The binder covers a run of β-strands and the neighboring C-terminal helix of a LysR substrate-binding domain-containing protein from Staphylococcus. It is a 69-residue minibinder that pairs its own strands with the target's and lays a helix alongside them. Nothing here is measured in a lab: the structures are computed, and so is the effect of each mutation.

Target sequence: MYKWAEKKEALIQQRLSIKIESNTQILLDHLHNGDIDVVIGDITATENNQLYSKVLYREKYMVVFPRTSDLRLSDSIFASNLINEKILLLNPPCDTLSFIQKHLSKTKMNLEHKNDLESILASVNAEQGITIIPQSLIIRVESMNLLIRELENHSREVGLIAYNKEILQKVWSILSEYIV

Starting binder: MPPDDANDIRIGLAEEVGPPFFALLSRAEDDPRVLELSIRRRSDRSFDVFKRFRSRRGRRVPFPFRPRR

Predicted complex (target, then binder):
């Protein structure tokens, strides 16, 4: 079984040791403490301007609402259209709440927190509110009798976050070939 | 100290943003003797991504280790 070790030393340019944690904020704490070198997380939800970042992909935020909502009457949904809605979100900490607090702070929103996405979607289906989710999660909604629209002009950037620009660039150069 | 650990980059991946990233890695993984990336799972919450030197494009990059005089 030493072929892998020889092959590793002779053929391997770089090793990326990846550990998974619940959300971006936990990982930012580990980054600050020196426990990790790079975070793959929600750049848009990040507040620290001393960090370097590189976008791996971008996805839109989607508004999910019941078929009975007056939101269905508009072709475009802006944050200002949501001021009279009860918006259901996961319990903090979560990346979507961080996005709202950072980027939609000028829009007064009525927020209510639930334990999981299933509970949120059930409440939306029961006409108890609406929710906002990243586009990558719309697959969870497609089997339900709910409407989905883009939240106009709002998206999140997911990618690399680090204090060390050279390490960031090295990880970027390795991963960027496979994003396209 | 083992020299292999000195070349590791430690990365934290947020589970909340994982699904598109995992889909990307799944498409990239194949026979490690052919492709430039290979993935090895270590546990339920950790894995390695290995970047290899390009060899299938007809040009080999020199290995990163050079003999010392």
């Amino acid at each position: 079984m030493y072929k892998w070790a020889e092959k590793k030393e002779a053929l391997i340019q770089q090793r990326l040791s990846i550990k998974i944690e619940s959300n971006t904020q936990i990982l930012l704490d580990h980054l600050h403490n020196g426990d990790i070198d790079v975070v793959i997380g929600d750049i848009t939800a990040t507040e620290n301007n001393q960090l370097y970042s590189k976008v791996l992909y971008r996805e839109k935020y989607m508004v999910v609402f019941p078929r009975t909502s007056d939101l269905r009457l508009s072709d475009s949904i802006f944050a200002s259209n949501l001021i009279n809605e009860k918006i259901l979100l996961l319990n903090p900490p979560c990346d979507t709440l961080s996005f709202i607090q950072k980027h939609l702070s000028k829009t007064k929103m009525n927020l209510e927190h639930k334990n999981d996405l299933e509970s949120i979607l059930a409440s939306v289906n029961a006409e108890q509110g609406i929710t906002i989710i990243p586009q990558s999660l719309i697959i969870r909604v497609e089997s339900m009798n709910l409407l989905i629209r883009e939240l106009e002009n709002h998206s999140r950037e997911v990618g690399l976050i680090a204090y060390n620009k050279e390490i960031l660039q090295k990880v970027w150069s390795i991963l960027s070939e496979y994003i396209v | 100290m083992p020299p292999d650990d000195a070349n590791d980059i430690r990365i934290g991946l947020a589970e909340e943003v994982g699904p598109p990233f995992f889909a990307l890695l799944s498409r990239a993984e194949d026979d490690p003797r052919v492709l430039e990336l290979s993935i090895r799972r270590r546990s339920d919450r950790s894995f390695d991504v290995f970047k290899r030197f390009r060899s299938r494009r007809g040009r080999r990059v020199p290995f990163p280790f050079r003999p010392r005089r």

Each trial mutates the baseline, meaning the best binder so far.

Trial 1 is F50T, in the binder's third strand, where F50 rests against target I12 and R15. The model estimates that it boosts binding. T50 touches target Q13 instead, and binder F53 gains contact with target I174. A smaller, strand-favoring side chain may let this segment settle better. F50T joins the baseline.

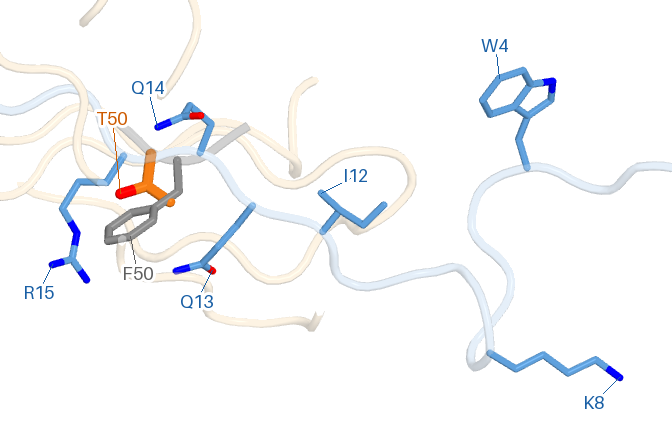
F50T near target I12, Q13 and R15, with the old side chain gray, the new one orange and target residues blue. These views use one predicted model apiece and draw its polar contacts as dashes; the discussion ignores those that don't recur across predictions.

Trial 2 is V17N+F53L. V17, in the binder's helix, packs against target I40, G41 and V158, while F53 meets target I12 and I174. With both engineered in, the target is predicted to find the binder a far looser partner. No reliable binding geometry emerges. Weakening two hydrophobic contacts is a plausible cause, but their effects cannot be separated.

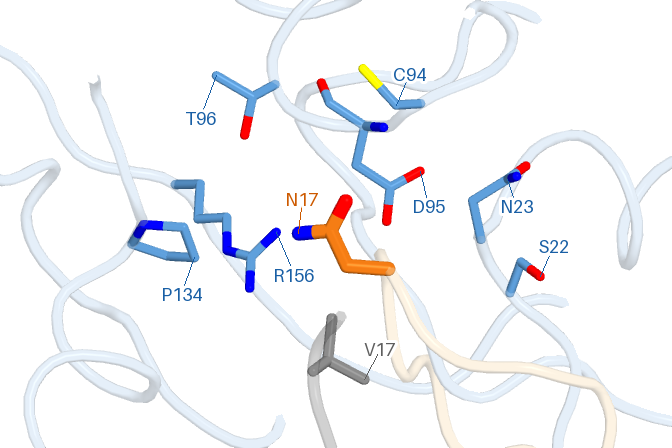
V17N laid onto the earlier pose, near target S22, N23, D95 and R156.

Trial 3 is E36V, in the second strand, where E36 sits near the similarly charged target E177. The computed outcome for target engagement is a large loss. V36 only grazes target Y178. Removing a repulsion would ordinarily seem helpful, and the contacts do not explain this result.

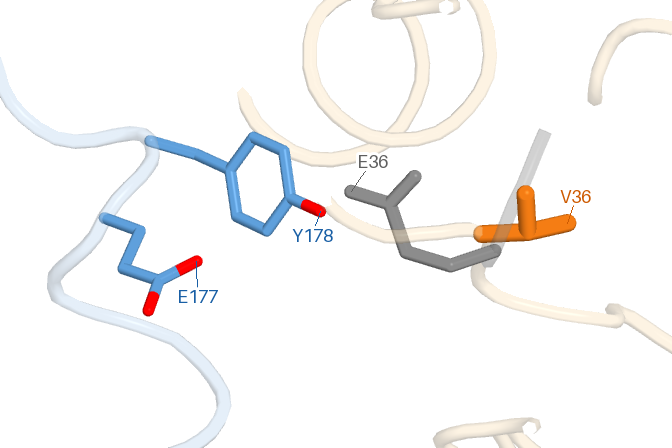
E36V beside target E177 and Y178.

Trial 4 is V17S+S55A. V17 occupies the patch around target I40 and V158, and loop residue S55 brushes target E9 and A10. In the model, the pair hurts binding badly. The binder can no longer be placed with confidence. Both polar replacements of V17 accompany large losses, suggesting a need for a hydrophobic side chain, though neither is tested alone.

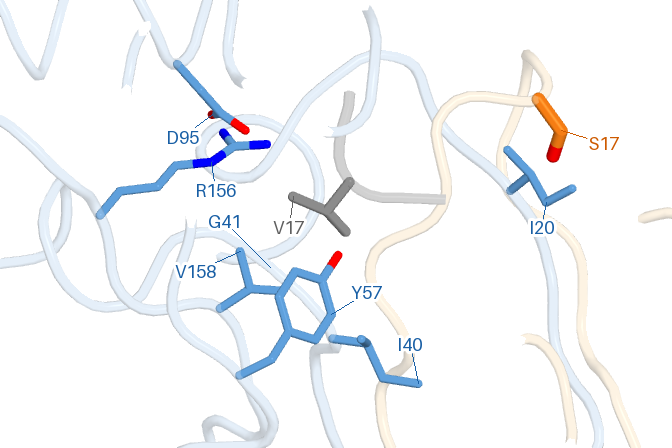
V17S laid onto the earlier pose, near target I40, G41, Y57 and V158.

Trial 5 is S55L alone, at that light contact with target E9 and A10. Predicted binding heads sharply downward. With no dependable pose to inspect, one can only guess that the loop accommodates leucine's bulk poorly or needs serine's polarity.

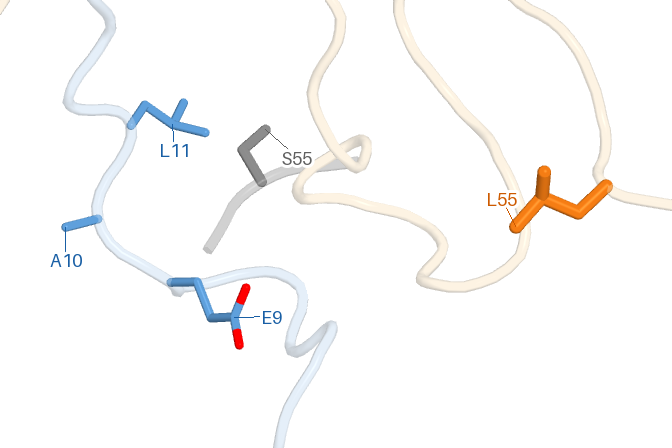
S55L laid onto the earlier pose, beside target E9, A10 and L11.

Trial 6 is F65M, in the binder's tail, where F65 has no lasting target contact. This mutation leaves modelled binding about as it is. M65 makes no lasting contact either, which probably explains the indifference. The baseline keeps F65.

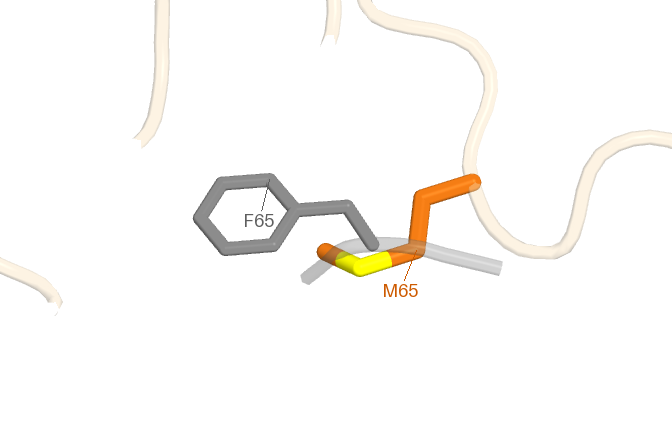
F65M, with the old binder laid onto the new pose and no target residue close enough to draw.

Trial 7 is M1K+R45E. M1 has no stable partner, while loop residue R45 lies against target I20 and shares a backbone hydrogen bond with it. The model estimates that the pair greatly diminishes binding. Neither new residue holds on to the target, the pose shifts, and binder D48 stops packing against target R15. R45E is the likelier culprit given its location, but it is not isolated.

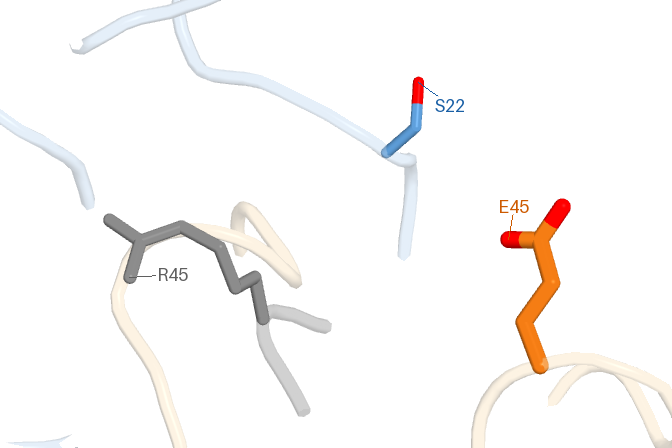
R45E near target S22, with the old binder laid onto the new pose.

Trial 8 is V34L, at a loop position that leans on target Y178. With this mutation, the target is expected to find the binder a looser partner. L34 still touches the same tyrosine, so the contacts offer no clear reason.

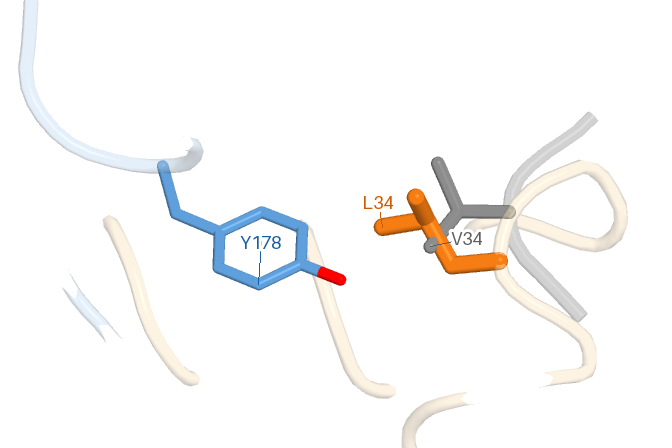
V34L beside target Y178.

Trial 9 is E16Y, in the helix. E16 hydrogen-bonds to the backbone of target D95, despite their like charges. The predicted outcome for engagement is a loss. Y16 reaches target L90, L117 and L137 but gives up that hydrogen bond, so the added hydrophobic contact apparently fails to compensate.

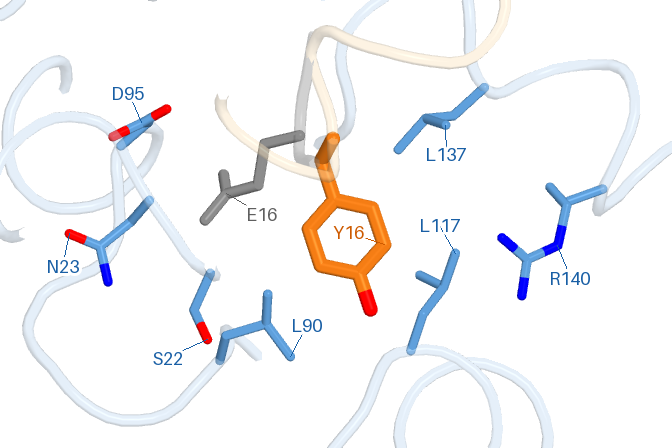
E16Y among target L90, D95, L117 and L137.

Trial 10 is R69S, at the binder's C-terminus, which has no persistent contact with the target. Evaluated computationally, it hurts binding. S69 is equally unengaged, leaving the drop unexplained.

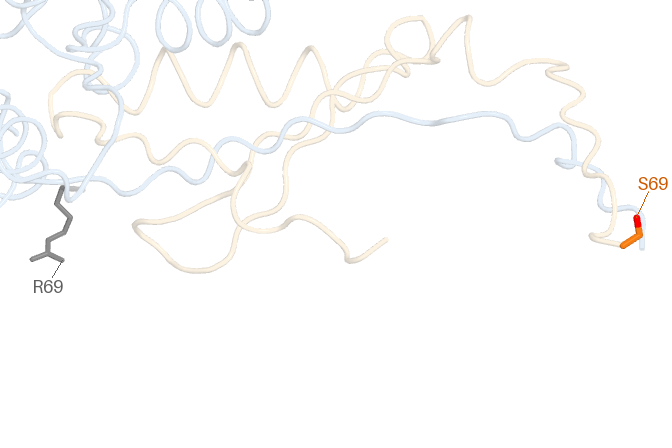
R69S, with the old binder laid onto the new pose and no target residue within drawing range.

Trial 11 is I9K+R10D, in the first strand. I9 nestles among target Q14, L16, I167 and V171. R10 forms a salt bridge with target D37 and hydrogen-bonds to the backbone of target G34 and D35. The direction of predicted binding is steeply downward. K9 retains only target I167 and loses its backbone pairing, while D10 puts a negative charge beside target D37. Charge in a hydrophobic site and repulsion next door probably both contribute.

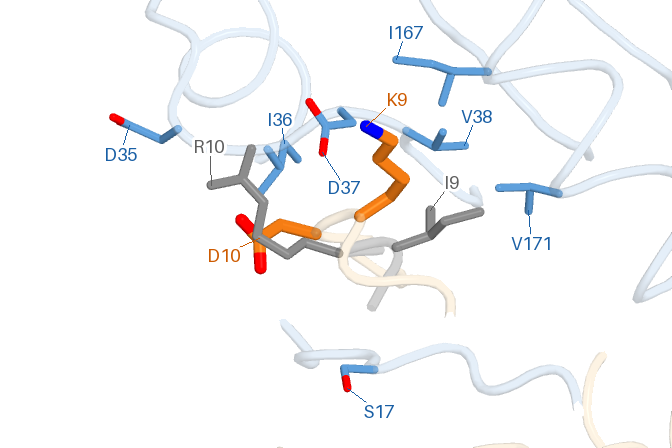
I9K+R10D near target D35, D37, I167 and V171.

Trial 12 is P20H+K51I. P20, in the helix, touches target S136. K51, in the third strand, pairs with target Q14, packs against target I174 and forms a salt bridge with target E177. Together the mutations strengthen predicted binding. H20 adds contact with target Y57. I51 keeps the pairing and packing, while binder R33 takes over the salt bridge. Removing a helical proline could help, as could placing a β-branched residue in a strand. Both mutations enter the baseline.

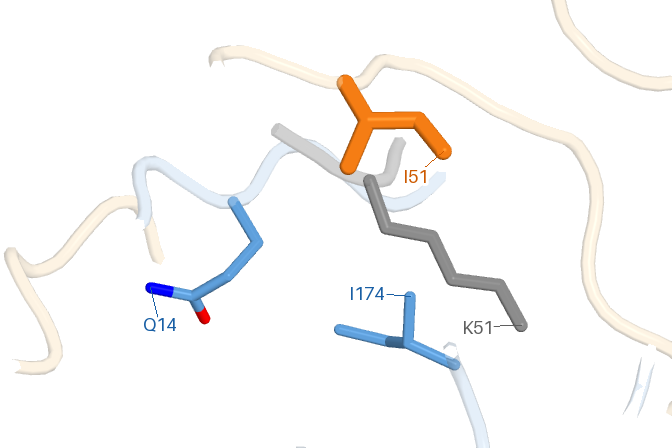
K51I beside target Q14 and I174, with the old binder laid onto the new pose.

Trial 13 is R10G+I51V. R10 grips the target loop from G34 to D37, and I51 rests on target I174. The model estimates that the pair diminishes binding. V51 preserves the isoleucine's contacts, whereas G10 keeps only its backbone hydrogen bonds, pointing to the missing arginine side chain as the likelier cause.

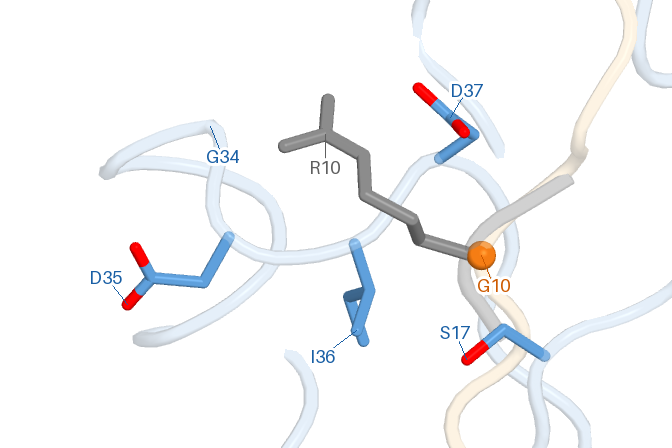
R10G beside target G34, D35, I36 and D37.

Trial 14 is R10K+L13Q. R10 holds that same loop, and L13, further along the first strand, packs against target I18, I20 and I40. With both built in, the target is predicted to find the binder a looser partner. K10 loses the salt bridge and the bonds to target G34 and D35, and Q13 packs only against target I40. Lysine may be unable to mimic arginine's branched hydrogen-bonding group, and glutamine probably suits the isoleucine cluster poorly.

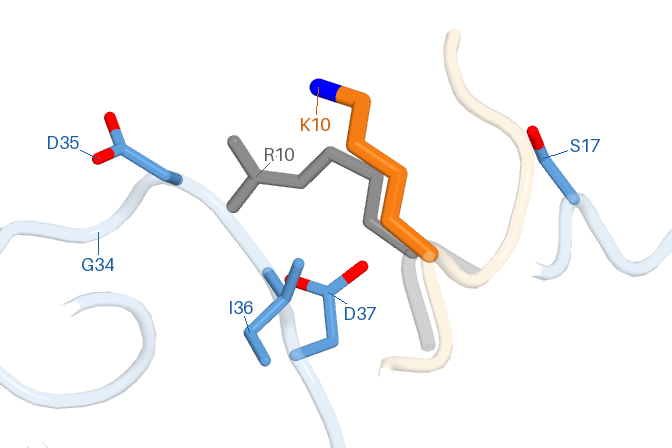
R10K beside target G34, D35, I36 and D37.

Trial 15 is A14L+A28M. A14, in the first strand, pairs through its backbone with target I40, and A28, in the helix, touches target Y178. The computed outcome for engagement is an improvement. L14 adds packing against target N23 and G41, and M28 reaches target I174 as well as Y178. The longer side chains plausibly fill spare room, though neither can be credited alone. Both are carried forward.

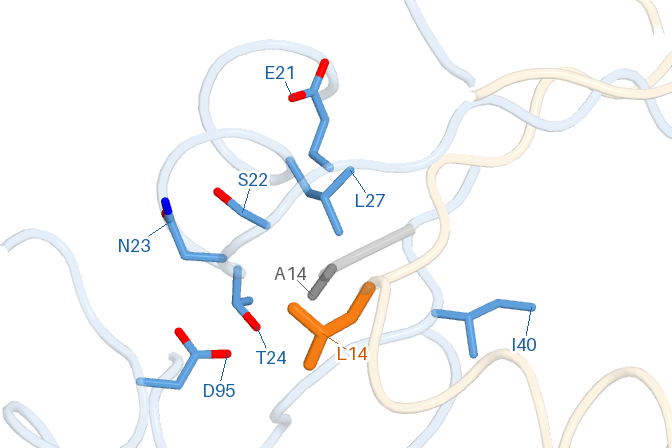
A14L near target N23, T24, L27 and I40.

The best design overall is F50T+P20H+K51I+A14L+A28M. It is predicted to bind far better than the start, with a confidently modelled interface.

Final binder: MPPDDANDIRIGLLEEVGPHFFALLSRMEDDPRVLELSIRRRSDRSFDVTIRFRSRRGRRVPFPFRPRR

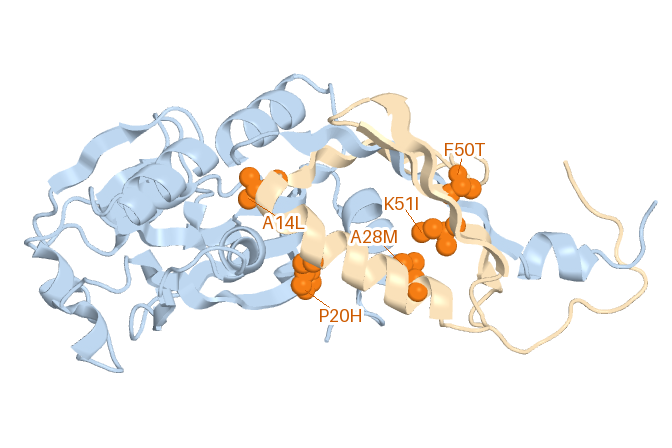
The final complex, with the target pale blue, the binder pale orange and side chains that differ from the start as orange spheres.

For this target, the predictions favor backbone pairing through the binder's first and third strands, supported by hydrophobic side chains at binder positions 9, 11, 13, 17, 47 and 53. They favor arginine at 10, facing target D37, and keeping binder E16, V34, E36, R45, S55 and R69, although the reasons are not always visible. Threonine is preferred to phenylalanine at 50. Binder H20 with I51, and L14 with M28, are supported as pairs, extending contact around target Y57, N23 and I174.

The predictions argue against polar or charged residues at binder positions 9, 13 and 17, and against acids at 10 and 45, though all of that evidence comes from double mutations. They also discourage adding hydrophobic character indiscriminately, since doing so at binder position 16, 34, 36 or 55 lowers predicted binding.